# Side-chain changes in a minibinder for an acyl carrier protein

The target is an acyl carrier protein from Betaproteobacteria, possibly one domain of a longer chain, and the binder is a helical minibinder of 88 residues.

Target sequence: MMNAQDDIFDRVNKTLRSVIPKSSREAAIGLETDLQALGMDSLNFLEFLLALEDEFGLQLTDDVLRLKAVRTVSDALELVRCAEAGSST

Starting binder: SEEEKKELKEFAIDIGRAIKKLEKKIKKEEEEDEEKEKDEAKIKKLMRFLKRRVKNNFDEFKELAKEDPGDEELAAAAKLAEEFLKSN

Structure prediction before any mutation:
């Protein structure tokens, strides 16, 4: 039985692999993996954010468009977790 | 700081490349595939996000380009960003 956190990680990784260059699809992807090290440019990054919106049914805000708001896979997971919680404390 | 300026330069240049890629995608979509109206909606959203990201950082791009006027690649990226913000 898969944990909810493992499911989110698997879905984020699936989404990430759909937007990175083919040369990077063989790379090991972990929580600390730098998205730019996978060969993503700024356009691929925005494509990734849009794909996350589709995958998780999210509405991402302008805050994620700040320089360095999302740098690693872990940052992307946190973005999804925060958006799915979606409520004031 | 020197590290933050270096990263901002790399980001500005990367943004310029992203603008060019997106413009090519738009031209290709218009010429090749009248049936992909769903992809058109995603392209519009991508355009909006990129414009917001450029707009949020544009003042810093201009300041950085003024600090290093000999950096032709940075100057070209800043100019492309400016033209992009003015486009429809």

The site centers on a target helix bearing S42, L43, L46 and L50, and extends to L65. The acidic D41 and E47 lie beside these leucines, and the binder meets the site with its first two helices. All structures and binding effects described here are predictions, not measurements. Each variant is made from, and compared with, the best design so far, called the incumbent.

## 1. K45R+F49L

In the binder's second helix, K45 grazes target L50, and F49 rests on target L46, L50 and L65. Versus the starting design, K45R+F49L is predicted to bind better, and it becomes the incumbent.

R45 lies against target L50 and forms salt bridges with target E53 and D54. Binder L49 keeps the phenylalanine's partners and adds target L60, while binder R52 and R53 gain hydrogen bonds to the target backbone. Arginine's reach and leucine's fit may both help, although binder L22 and K25 each lose a contact.

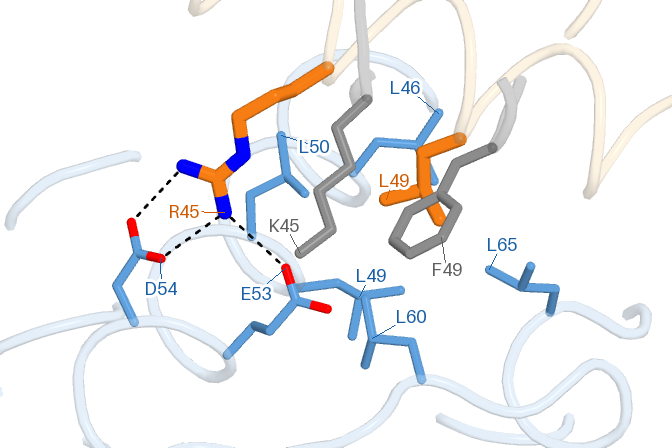
K45R+F49L is shown with old side chains in gray, new ones in orange and target residues, including L46, L50, E53, D54, L60 and L65, in blue. Here and below, any dashes link polar atoms that lie close in one sampled model; the discussion ignores those that don't recur across predictions.

## 2. E60V

Binder E60, in the second helix, has no lasting contact with the target. In simulations of the complex, E60V binds about as favorably as the incumbent, which stays. Valine makes no lasting contact either, so this charge seems unimportant to the interface.

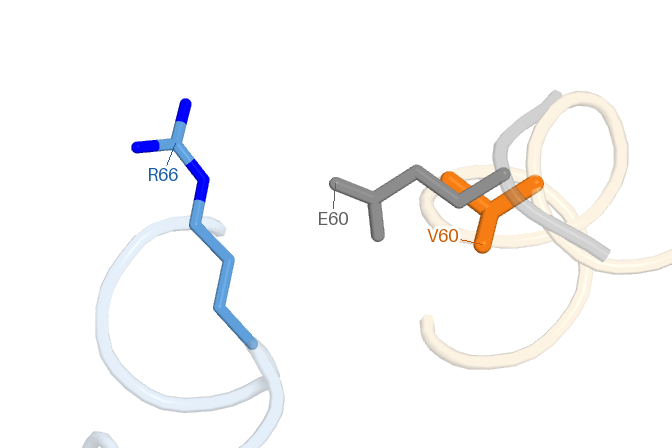
E60V is shown with target R66.

## 3. F11A+I43L+E60A+K86A

F11, in the binder's first helix, rests on target L67, while binder I43, E60 and K86 make no steady contacts. The predicted effect of these changes is roughly neutral, and they are not kept. A11 still touches target L67, suggesting that this contact does not require an aromatic ring.

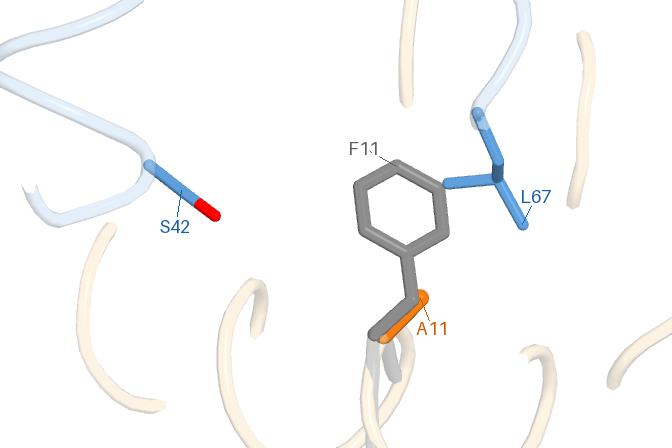
F11A is shown with target S42 and L67.

## 4. L50A

Binder L50, in the second helix, lies against target L46. L50A makes predicted binding little different, and the incumbent stands. Alanine only brushes that leucine, and nearby contacts rearrange, with binder L22 meeting target L43 as binder K25 and L46 leave it. The larger side chain appears dispensable.

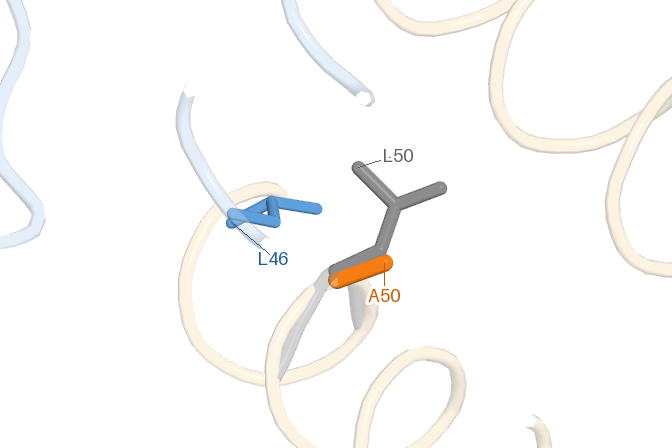
L50A is shown with target L46.

## 5. N56V

Binder N56, further along the second helix, touches target D62. N56V is predicted to enhance affinity and becomes the incumbent.

Valine keeps that contact and extends it to target L65 and R66, while binder N57 gains a hydrogen bond to the backbone of target L65. A compact nonpolar group probably covers the leucine and the aliphatic stem of the arginine better than a polar amide does.

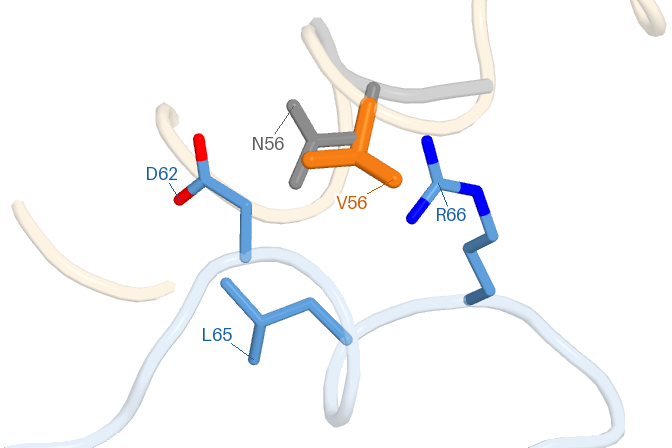
N56V is shown with target D62, L65 and R66.

## 6. R52G

Binder R52, in the second helix, hydrogen-bonds to the backbone of target L60, pairs with target D62 and leans on target L65. Versus the incumbent, R52G is predicted to bind worse and is discarded.

Glycine retains only a glancing contact with target D62. The binder shifts, gaining some contacts at target L46 and L50 but losing that of binder F11 with target L67. The arginine probably anchors the pose, although glycine may also loosen the helix.

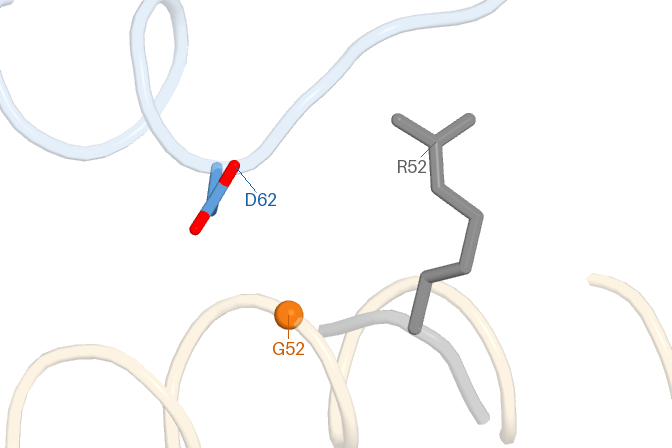
R52G is shown with target D62, the old binder laid onto the new pose.

## 7. I15F+L46F+L49P+L50R

Binder I15 grazes target S42. Binder L46, L49 and L50 all touch target L46, and the first two spread across the neighboring leucines. In simulations, this variant binds far less favorably than the incumbent and is dropped.

No reliable pose emerges. Proline may break the second helix, and added bulk and charge may disturb the nonpolar center, but these effects cannot be separated.

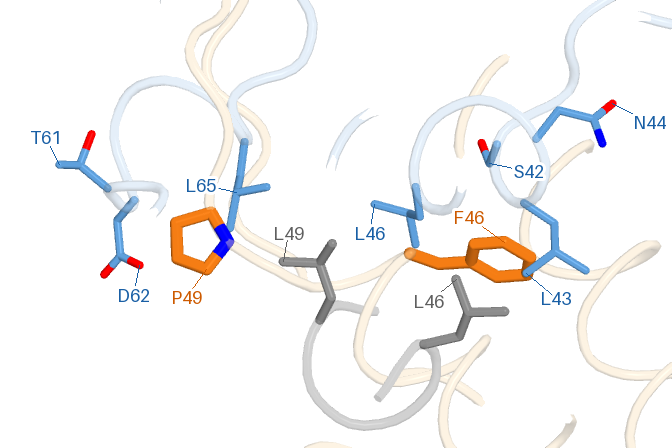
L46F+L49P is shown with target residues including L43, L46 and L65, the variant laid onto the earlier design's pose.

## 8. I15L+L46K

Binder I15 lies at the fringe of target S42, and binder L46 covers target L43, L46, E47 and L50. The computed effect on binding is about neutral, so the incumbent remains.

L15 is equally peripheral. K46 gives up target L43 and L46, keeps target L50 and forms a salt bridge with target E47. The charge pair plausibly offsets the lost packing, since this position sits where nonpolar and acidic surfaces meet.

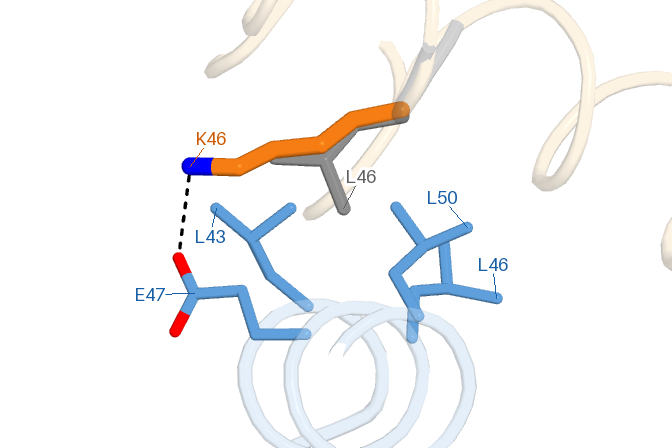
L46K is shown with target L43, L46, E47 and L50.

## 9. F11H+L22H+R45V+R53I

Binder F11 and L22 touch target L67 and L43, respectively. Binder R45 bridges target E53 and D54, while binder R53 contacts target F45 and L65. Together the changes make predicted binding far weaker, and none is kept.

The model finds no dependable arrangement. Valine cannot form R45's salt bridges, which may contribute, but the other changes could matter as much.

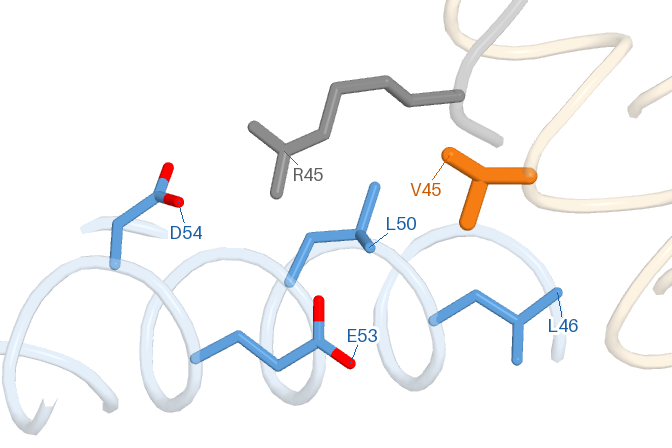
R45V is shown with target L46, L50, E53 and D54, the variant laid onto the earlier design's pose.

## 10. D14Y+L46Q

Binder D14 hydrogen-bonds to the side chain and backbone of target S42, close to the like charge of target D41. Binder L46 spans the central leucines and E47 of the target. D14Y+L46Q is predicted to lower affinity and is set aside.

Y14 touches target S42 without those hydrogen bonds, and Q46 only skims the leucine's former partners. Unlike lysine, glutamine offers no salt bridge in exchange for packing. Either loss could explain the result.

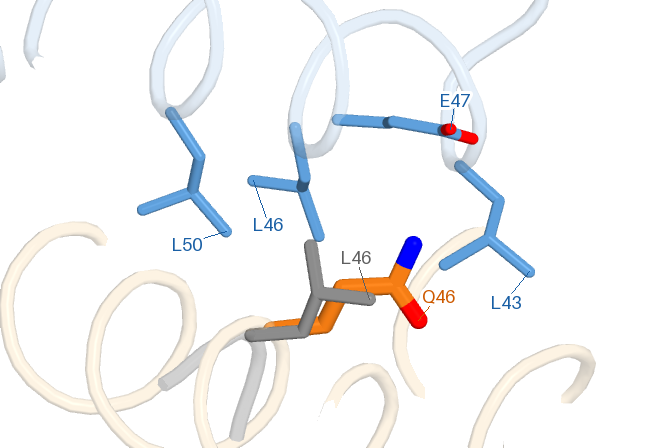
L46Q is shown with target L43, L46, E47 and L50.

## 11. R53K+V56L

Binder R53 touches target F45 and L65 and hydrogen-bonds to the latter's backbone. Binder V56 meets target D62, L65 and R66. Versus the incumbent, the pair is predicted to bind worse and is not retained.

K53 keeps only the packing on target L65, L56 loses target R66, and binder N57 loses its bonds to the target backbone. Although both changes are conservative, side-chain shape seems to matter here.

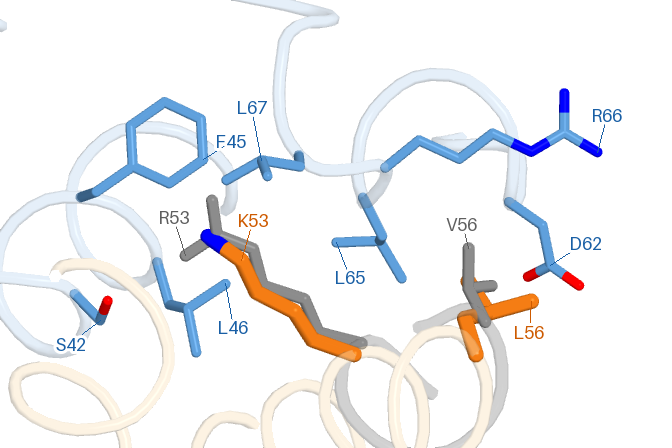
R53K+V56L is shown with target residues including F45, D62, L65 and R66.

## 12. F11V+A18T+L50E+V56Y

Binder F11 and L50 contact target L67 and L46, respectively. Binder A18 grazes target S42 and L43, and binder V56 sits against target D62, L65 and R66. In simulations, the variant binds far less favorably, leaving the incumbent in place.

Its placement is too uncertain to assign contacts. Glutamate would put charge against a leucine where alanine is tolerated, and tyrosine may crowd the valine's niche, though neither is tested alone.

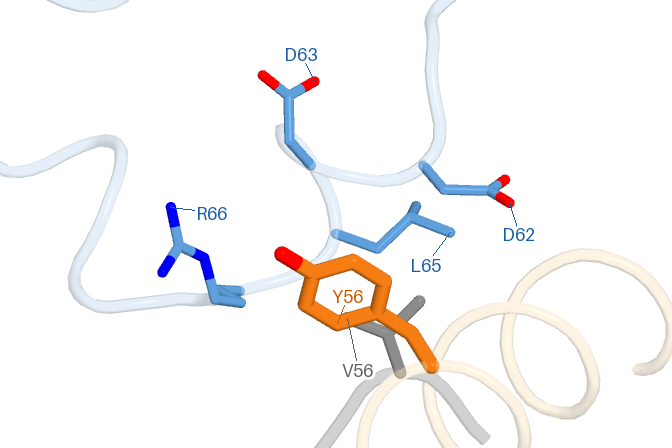
V56Y is shown with target D62, D63, L65 and R66.

## 13. E4R+D14F+A18M+R53G

Binder E4 brushes target K68, binder D14 and A18 lie by target S42, and binder R53 engages target F45 and L65. The predicted effect is a large reduction in binding, and the variant is discarded.

No trustworthy pose results. Possible causes include the loss of D14's hydrogen bonds, crowding by methionine and removal of the side chain at binder position 53.

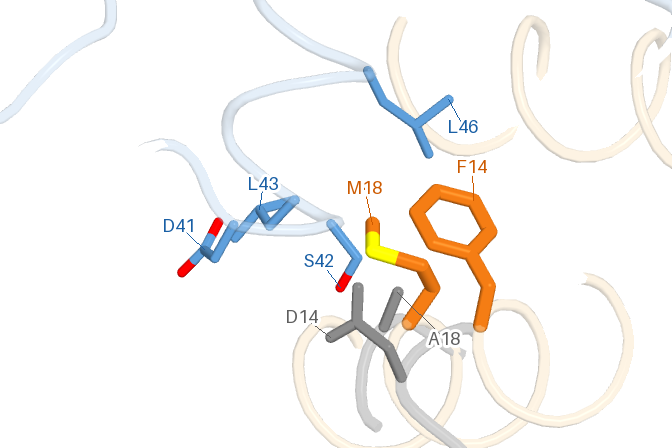
D14F+A18M is shown with target D41, S42, L43 and L46.

## 14. L8V+F11A

Binder L8 and F11, a turn apart in the first helix, both touch target L67. Shortening them makes predicted binding about the same, and the incumbent is retained. Both smaller residues still reach that leucine, and binder N57 and F61 join them, perhaps compensating for the lost bulk.

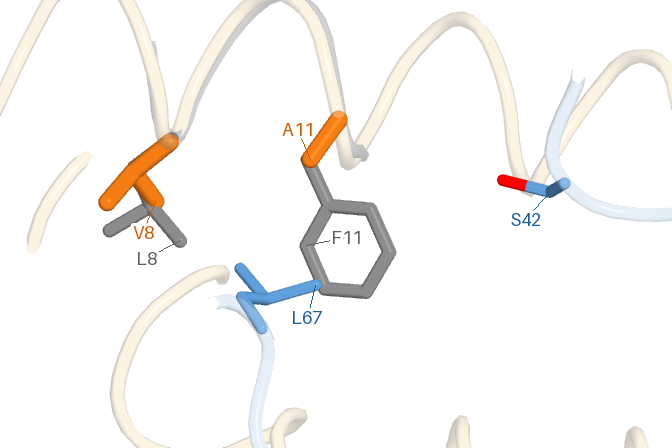
L8V+F11A is shown with target S42 and L67.

## 15. K25M+K42Y+R53Y

Binder K25 has no steady partner, binder K42 forms a salt bridge with target E47, and binder R53 contacts target F45 and L65. The variant is predicted to enhance affinity and becomes the incumbent.

M25 lightly touches target L43 and E47, and Y42 replaces the salt bridge with a hydrogen bond to target E47. Y53 lacks the arginine's bond to the backbone but covers target L46 as well as F45 and L65. A broad ring may suit this nonpolar patch, though the gain cannot be assigned to one change.

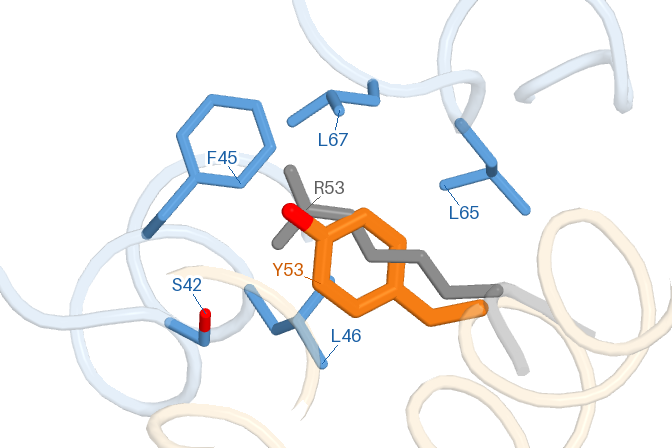
R53Y is shown with target residues including F45, L46 and L65.

## 16. L8V+E10L+E60A+N88Q

Binder L8 rests on target L67, while binder E10, E60 and the terminal N88 have no persistent target contacts. Versus the incumbent, this variant is predicted to bind better and takes its place.

V8 only grazes target L67, and the other new residues gain no steady partners, so the contacts do not explain the improvement. Removing two glutamates might ease repulsion from a largely acidic site, although earlier variants lacking E60 show no gain.

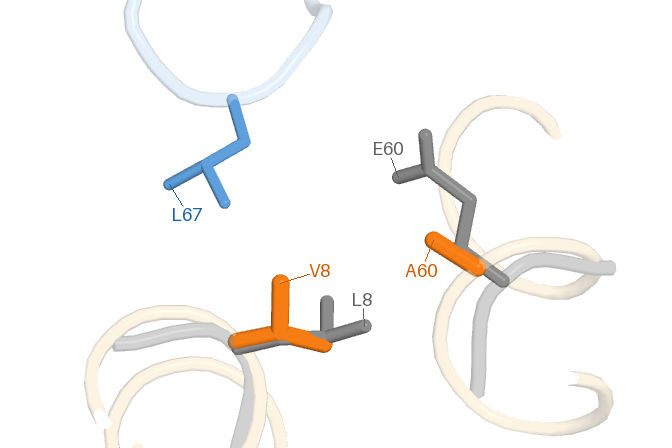
L8V+E60A is shown with target L67.

## 17. E4D+E7D+F11I+A18V

Binder E4 brushes target K68, with which binder E7 forms a salt bridge. Binder F11 and A18 touch target L67 and L43, respectively. In simulations, the variant binds about as favorably as the incumbent and is not adopted.

D4 takes over the bridge to target K68, D7 pairs with target R71, and I11 and V18 keep their predecessors' contacts. Binder K21 loses its bridge to target D41, so gains and losses may cancel.

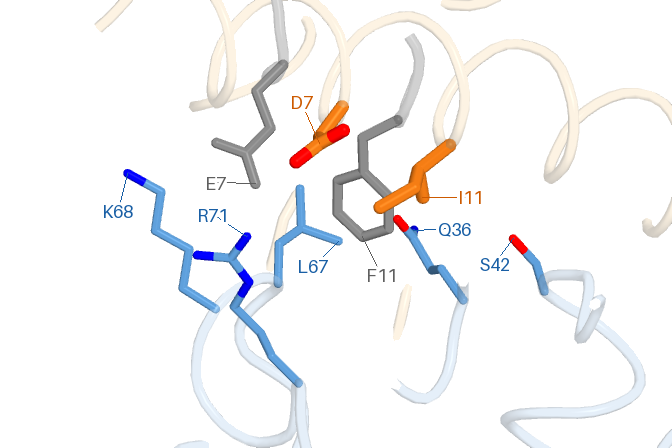
E7D+F11I is shown with target residues including L67, K68 and R71.

## The final design and what the target favors

The best design overall is variant 16, which carries L8V+E10L+K25M+K42Y+K45R+F49L+R53Y+N56V+E60A+N88Q. It is predicted to bind far better than the starting design, with a confidently modelled interface.

Final binder: SEEEKKEVKLFAIDIGRAIKKLEKMIKKEEEEDEEKEKDEAYIKRLMRLLKRYVKVNFDAFKELAKEDPGDEELAAAAKLAEEFLKSQ

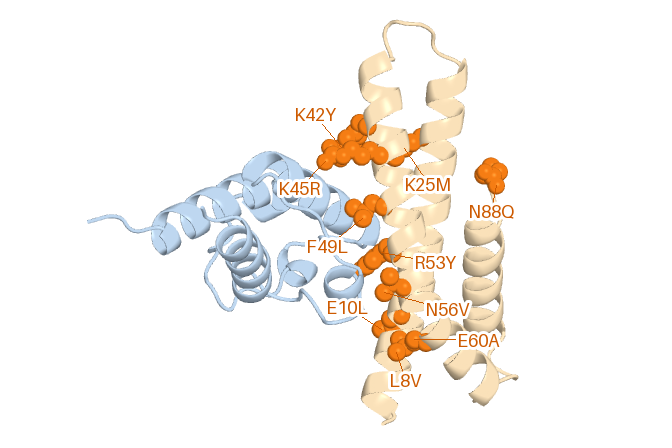
The final complex is shown with the target in pale blue, the binder in pale orange and side chains that differ from the start as orange spheres.

The predictions favor an intact second helix that lays nonpolar side chains across the target's leucines and F45. In the binder, this means leucine at 46 and 49, tyrosine at 53 and a compact valine at 56, with lysine an apparent alternative at 46. Around this center, binder R45 pairs with target E53 and D54, binder R52 holds target D62 and the L60 backbone, and binder Y42 and N57 supply hydrogen bonds. The single changes give the clearest support to R52 and V56.

In the binder's first helix, the favored design keeps D14 bonded to target S42, with E7 and K21 paired to target K68 and D41, respectively. Binder positions 11 and 50 tolerate alanine, so bulk there appears optional.

The predictions argue against glycine at binder position 52. Less certainly, because these changes occur only in combinations, they disfavor proline in the second helix, aromatic residues at 14, glutamine at 46, charge at 50, short side chains at 45 and 53, and anything larger than valine at 56.